# Changing a minibinder against an FG-GAP repeat protein

Target, an FG-GAP repeat domain-containing protein from the Terrabacteria group: PYYGTRGTYFADVTGDRRADAIVVNEEGVTVRRSMGDRFTPNETWTTNPYYGTRGTYFADVTGDGRADAIVVNDDRVTVRRSTGTGFAPNETWTTNPYYGTRGTYFADATGDGRADAIVVNDDRVTLRRSHVADRGGRSRQGLG

Starting binder, 91 residues: SRRLSRREAVRRLRAYLRQIPGKNSEVPRTSRELARIIAEALGVSPSLARRAARDPRLLAALLNAYDIDYELEIVRRGGRDSITIRILDDQ

Predicted starting complex, target first:
């Protein structure tokens, strides 16, 4: 199906400047590539569940032109980078709660080509710039 | 690259901030003190450091350029925005 039990999202995870369909289910995440006039059959991009209790988001946090998967849980934010054909192993982006009462967003607000974490509360907006891309060399990305 | 490593830049900035009375790393004592810390920690010109000490938006831009993590908080009070910046630990 085109929809996921945990959500359906559209973002360019392949790097071709066309938004792809991202289907998040209880069991995992699949992607349908946009060809401009159609979507391809579902491809498995994770074999384990990947969604957040506070939200699931897709934005380019590495600056490589491909949207990455971002999970916001009660206690932390994690990221799985897009490789263009799948999502890499999970990485921790924050070790503390990071979400807003009015909204949580991921977009490049600092102009450096990488999405930032943006938290909106009643009387304030907090923007967090933190490294994900620089820590990739020590991540456990073992699958090619 | 001759840029300071992220860890070293944060360490230097925190070390200099510990010398400021009041001990709140998010609240500069004077713009002159903050400017001195910025110039020494980041290696930028004194004139740029003075500008950044008075303009949190410019300070954020410098932190971006040196790949230093931070939080920027905008608080709306009485129809006006106030902006604070906190340097993040290397965690």
């Amino acid at each position: 199906p085109y929809y996921g039990t945990r959500g359906t999202y559209f973002a360019d995870v392949t790097g071709d400047r066309r938004a792809d369909a991202i289907v998040v289910n209880e069991e995992g995440v699949t992607v349908r590539r946009s060809m401009g006039d159609r979507f391809t059959p579902n491809e498995t991009w994770t074999t384990n569940p990947y969604y957040g209790t506070r939200g699931t988001y897709f934005a380019d946090v590495t600056g490589d032109g491909r949207a990455d998967a971002i999970v916001v849980n009660d206690d932390r934010v994690t990221v799985r980078r897009s490789t263009g054909t799948g999502f890499a192993p999970n990485e921790t982006w924050t070790t503390n709660p990071y979400y807003g009462t009015r909204g949580t967003y991921f977009a490049d607000a600092t102009g450096d080509g990488r999405a930032d974490a943006i938290v909106v509360n009643d009387d304030r907006v907090t923007l967090r710039r933190s490294h994900v891309a620089d820590r990739g060399g020590r991540s456990r990305q073992g699958l090619g | 690259s001759r840029r300071l490593s992220r860890r070293e830049a944060v360490r230097r900035l925190r070390a200099y901030l510990r010398q400021i009375p009041g001990k709140n790393s998010e609240v500069p004592r004077t713009s002159r003190e903050l400017a001195r810390i910025i110039a020494e920690a980041l290696g930028v010109s004194p004139s740029l450091a003075r500008r950044a000490a008075r303009d949190p938006r410019l300070l954020a831009a410098l932190l971006n350029a040196y790949d230093i993590d931070y939080e920027l908080e905008i608080v709306r009070r009485g129809g006006r925005d106030s902006i604070t910046i906190r340097i993040l630990d290397d965690q």

The site centers on an arginine-rich target strand, Arg124 to Arg129, with nearby loop residues including Tyr98, Thr110 and His131. The binder's first strand pairs with it through backbone hydrogen bonds, and its fourth helix lies nearby. Every structure and binding outcome here comes from computation, not measurement.

Each variant is built on and compared with the current lead, initially the starting binder.

## Y70Q and E71S

What follows when two neighboring strand residues shrink?

Prediction: A large predicted loss, with no reliable placement. In the lead, binder Tyr70 rests against target Arg129, while Glu71 hydrogen-bonds to target Tyr98 and salt-bridges Arg128. Losing either the ring or the charge could be responsible.

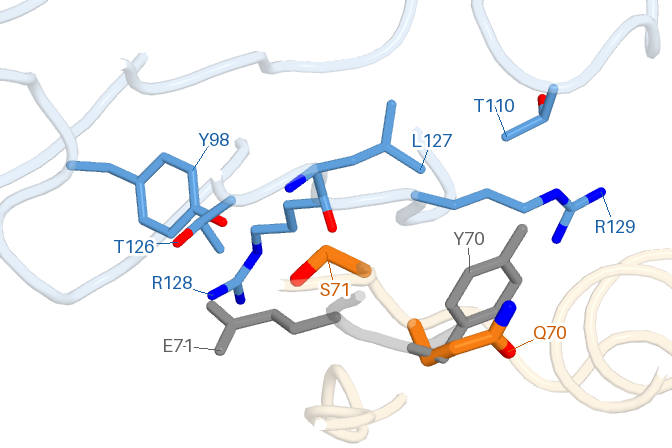
Y70Q and E71S overlaid on the earlier pose near target Tyr98, Arg128 and Arg129, with old side chains gray, new ones orange and target residues blue. Throughout, dashed lines are the polar contacts of just the one model drawn; the text follows the consensus of the predictions, so the two can differ.

## Y70Q and E71R

What if Gln70 comes with a charge reversal at 71?

Prediction: The modelled interface deteriorates sharply, and the pose is uncertain. Arginine may repel target Arg128, which binder Glu71 attracts, but the shared Y70Q could explain both results.

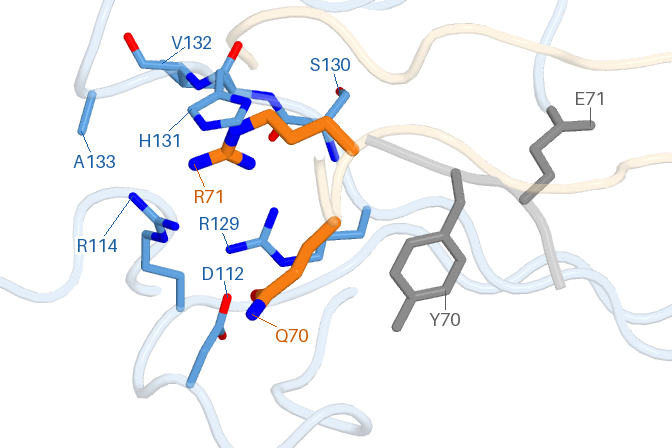
Y70Q and E71R overlaid on the earlier pose near target Arg114, Arg129 and His131.

## Q91W

Does tryptophan suit the binder's last position?

Prediction: This is a far poorer predicted binder, without a dependable pose. Binder Gln91 only grazes target Arg135, so the contacts do not explain the loss.

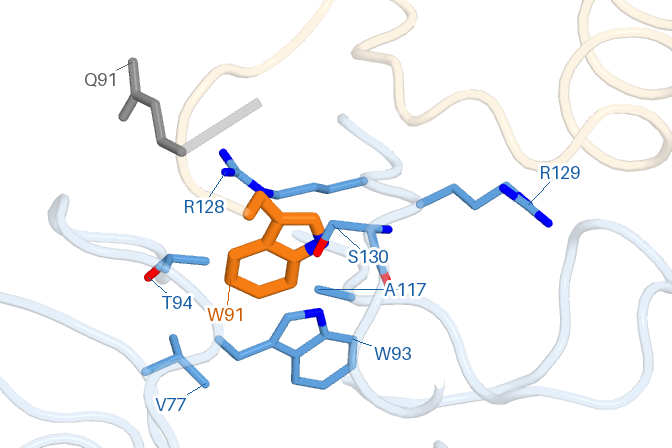
Q91W overlaid on the earlier pose near target Trp93, Arg128 and Arg129.

## Y70D

Can an acid replace the strand's tyrosine?

Prediction: The change is computed to be strongly unfavorable, leaving placement unresolved. Aspartate could attract target Arg129, but binder Tyr70's broad ring probably supports both that side chain and their backbone pairing better.

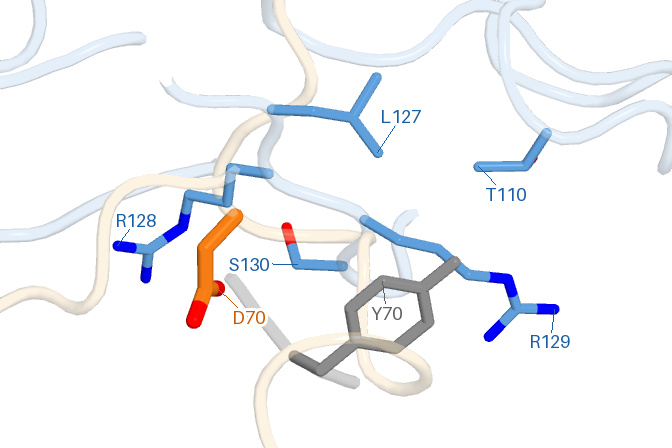
Y70D overlaid on the earlier pose near target Leu127 and Arg129.

## N64D

What happens when an amide in the fourth helix becomes an acid?

Prediction: A large predicted loss results, with no trustworthy pose. Binder Asn64 hydrogen-bonds to target Arg129. Aspartate looks complementary, but may miss the amide's ability to donate hydrogen bonds.

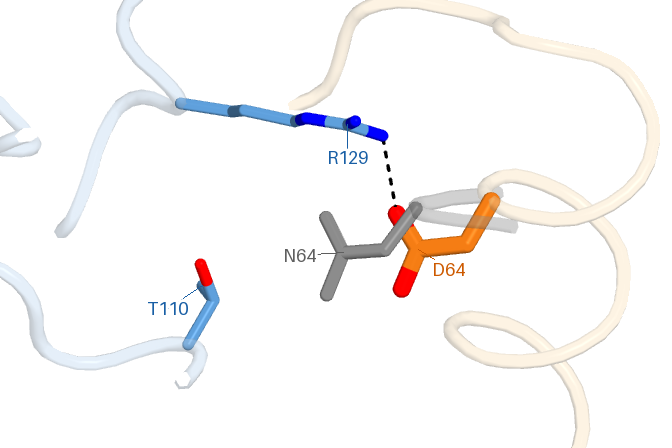
N64D with target Thr110 and Arg129.

## D69F and E71R

How does the binder fare with these two acids replaced?

Prediction: It is a much poorer predicted binder, and its position is uncertain. Binder loop residue Asp69 salt-bridges target Arg129 and hydrogen-bonds to His131; phenylalanine's side chain can do neither. Arg71 may also repel target Arg128.

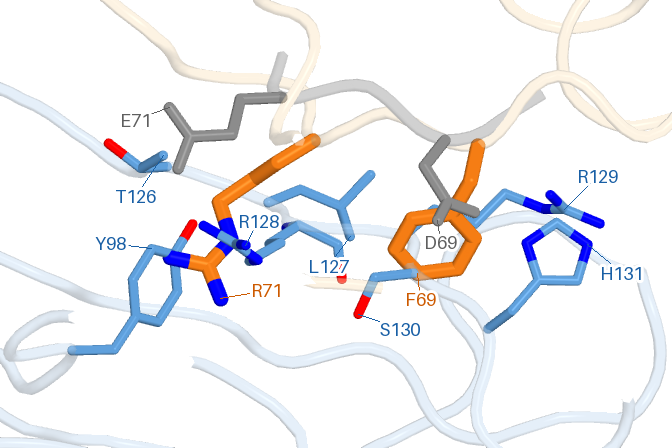
D69F and E71R overlaid on the earlier pose near target Arg128, Arg129 and His131.

## L72Y and E73K

What do a ring and a positive charge do in mid-strand?

Prediction: The modelled interface deteriorates severely, with no settled pose. Binder Leu72 pairs with target Leu127 through the backbone, and Glu73 salt-bridges target Arg124. Tyrosine may crowd the pairing, or lysine may repel the arginine.

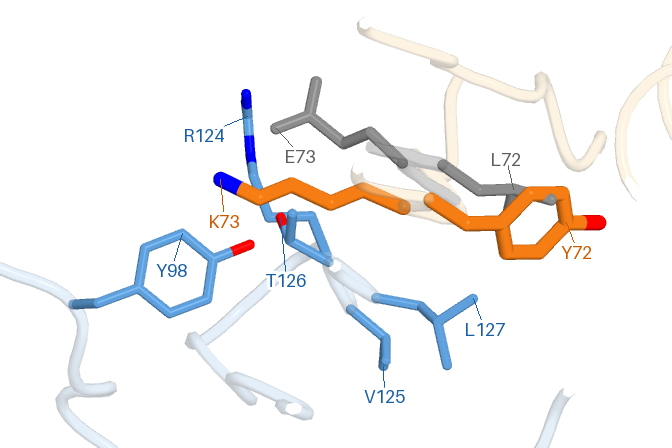
L72Y and E73K overlaid on the earlier pose near target Arg124 and Leu127.

## D69Q and E73D

What if one acid turns neutral and another shortens?

Prediction: A predicted loss follows, milder than the earlier ones, though the pose remains doubtful. Binder Gln69 cannot salt-bridge target Arg129, and Asp73 may fit less well beside target Arg124 and Thr126. Their effects cannot be separated.

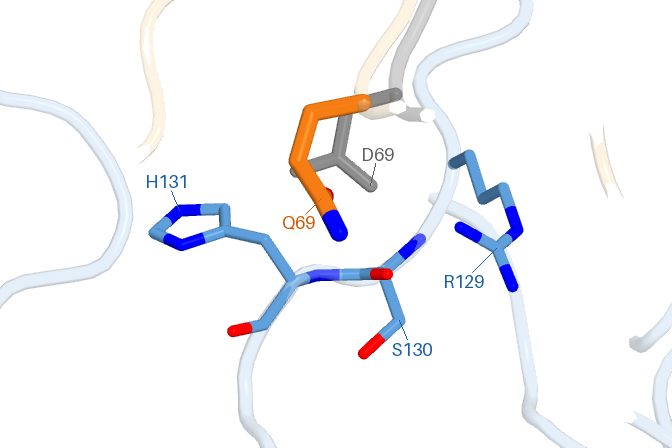
D69Q with target Arg129, Ser130 and His131.

## A61R

How does arginine fare in the fourth helix?

Prediction: A predicted gain makes this the current lead. Binder Ala61 has no steady contact, and Arg61 just brushes target Thr110. Binder Ala60 now meets Thr110 too, and Arg6 lies against target Arg135 despite their like charges. Binder Asp69 loses its packing against target Arg129 and its bond to the His131 backbone. The benefit may therefore be indirect.

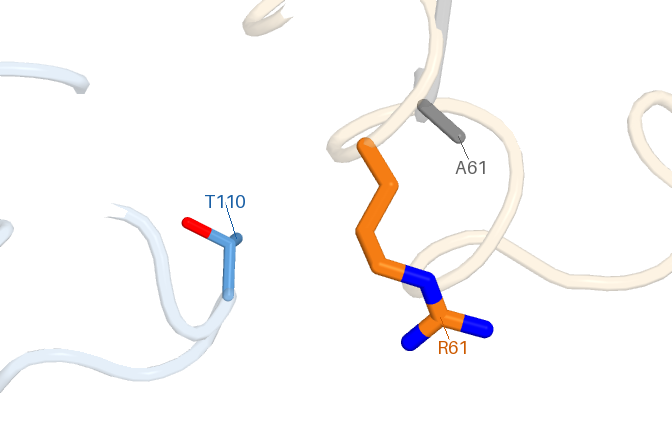
A61R with target Thr110.

## D69S

Can serine stand in for this loop aspartate?

Prediction: The change is computed to be highly unfavorable, with no reliable pose. In the current lead, binder Asp69 touches target His131 and salt-bridges Arg135. Negative charge probably matters among these arginines.

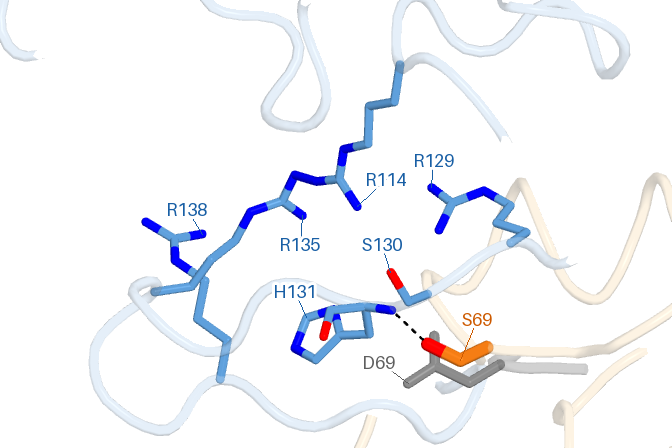
D69S with target Arg129, His131 and Arg135.

## I68F

What does an aromatic ring do just before the binder's strand?

Prediction: Placement becomes uncertain in a large predicted loss. Binder Ile68 hydrogen-bonds to target Arg129 through its backbone, which phenylalanine could also do, so the ring may disturb the loop's shape.

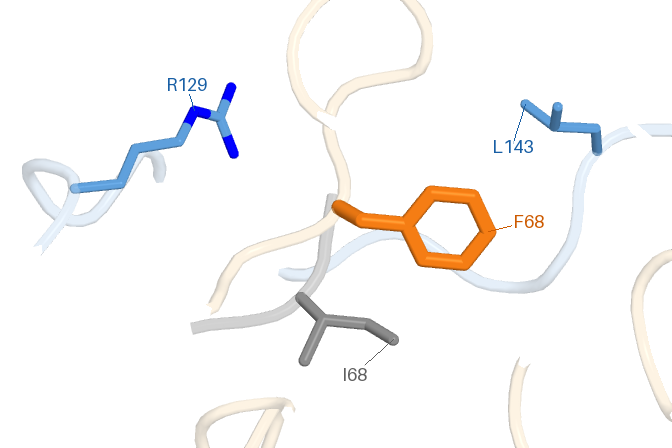
I68F with target Arg129 and Leu143.

## D69E and E73Q

What if the loop acid lengthens while a strand acid turns neutral?

Prediction: Predicted binding is about unchanged, and the current lead stays. The pose shifts: binder Glu69 still touches target His131 but salt-bridges Arg128 instead of Arg135. Binder Gln73 trades the target Arg124 salt bridge for a hydrogen bond and keeps its bond to Thr126. Binder Arg6 and Ile68 lose their contacts, so gains and losses may cancel.

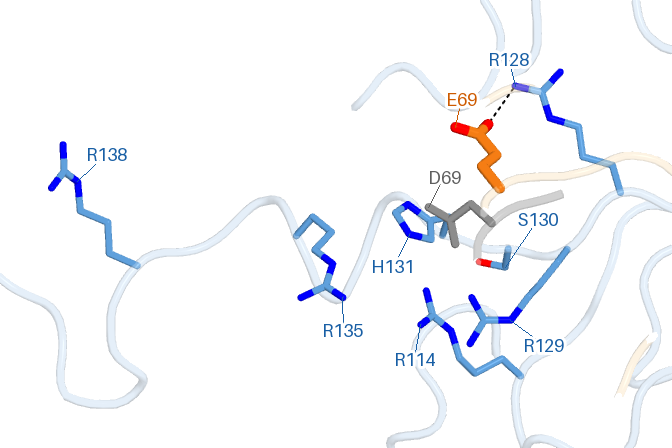
D69E with target Arg128, His131 and Arg135.

## N64Y and V75R

How do larger side chains fare in the helix and strand?

Prediction: The modelled interface deteriorates greatly, leaving no credible pose. Binder Asn64 now hydrogen-bonds to target Thr110 and touches Arg129, while Val75 rests against target Arg124. Crowding by tyrosine or repulsion between arginines could be the cause.

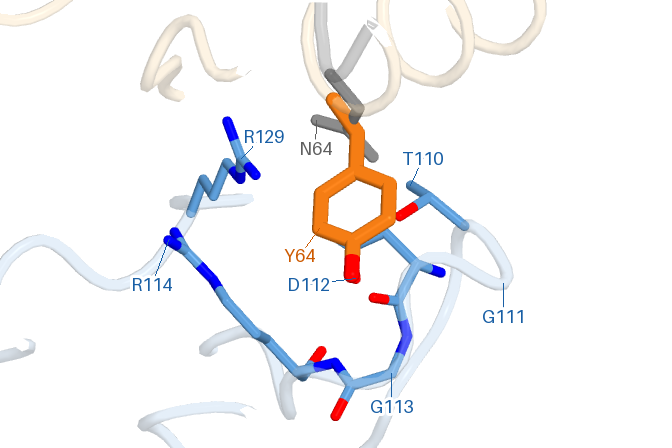
N64Y overlaid on the earlier pose near target Thr110 and Arg129.

## S1Q and L72I

What comes of a new first residue and a leucine isomer in the strand?

Prediction: This better predicted binder becomes the current lead. Binder position 1 still makes no steady contact, and Ile72 keeps the backbone pairing with target Leu127. Binder Arg57 gains a hydrogen bond to the target Ala109 backbone, and Arg61 replaces Ala60 against target Thr110. Isoleucine's preference for strands may help, but neither change is tested alone.

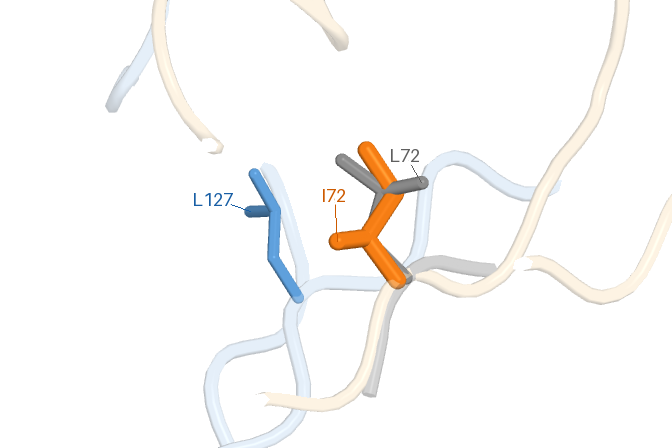
L72I with target Leu127.

## Y70H

Can a different ring replace tyrosine?

Prediction: Histidine is computed to be very unfavorable, and the pose is unresolved. Its smaller, more polar ring probably cannot match binder Tyr70's surface against target Arg129.

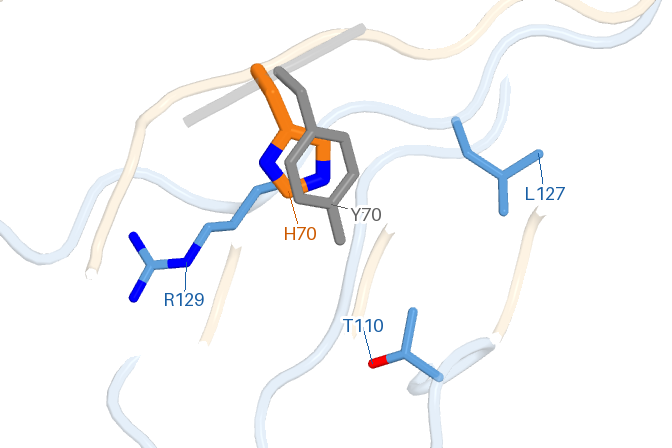
Y70H with target Thr110, Leu127 and Arg129.

## E73S

What happens when this strand glutamate becomes serine?

Prediction: The modelled interface improves, giving a new current lead. Binder Ser73 gives up the salt bridge to target Arg124 but still hydrogen-bonds to Thr126 and now nestles against it. Binder Glu26 takes over the salt bridge, perhaps because serine leaves room. Binder Ala60 and Arg76 also gain contact with target Thr110 and Asp123, respectively.

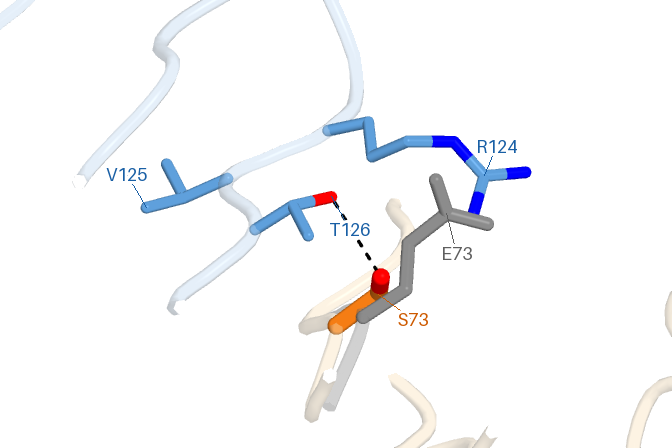
E73S with target Arg124, Val125 and Thr126.

## What the predictions favor

The best design carries S1Q, A61R, L72I and E73S. It is a far better predicted binder than the start, with a confidently modelled interface.

Final binder: QRRLSRREAVRRLRAYLRQIPGKNSEVPRTSRELARIIAEALGVSPSLARRAARDPRLLARLLNAYDIDYEISIVRRGGRDSITIRILDDQ

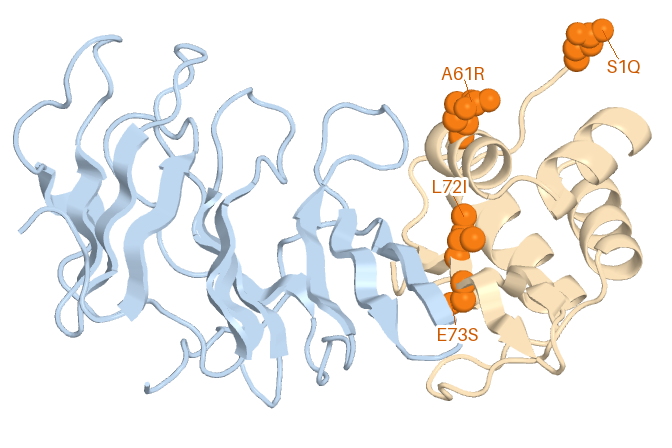
The final complex, with the target pale blue, the binder pale orange and side chains that differ from the start as orange spheres.

The predictions favor a binder strand whose positions 70, 72, 74 and 76 pair with the backbone of target Arg129, Leu127, Val125 and Asp123. On the binder, they favor tyrosine at 70, isoleucine at 72 (tested only with S1Q), small polar serine at 73, and asparagine at 64 and arginine at 61 near target Thr110. Binder acids at 26, 67 and 71 complement target arginines, and an acid at 69 sits beside target His131, although Glu71 is never changed alone.

The predictions argue against replacing binder Tyr70 or Asn64, neutralizing 69, or placing large rings at 68 or 91. Positive charges at binder 71, 73 or 75 also look risky, though each appears only alongside another change. Charge matching alone is not enough: aspartate at binder 64 or 70 brings a large predicted loss even beside target Arg129.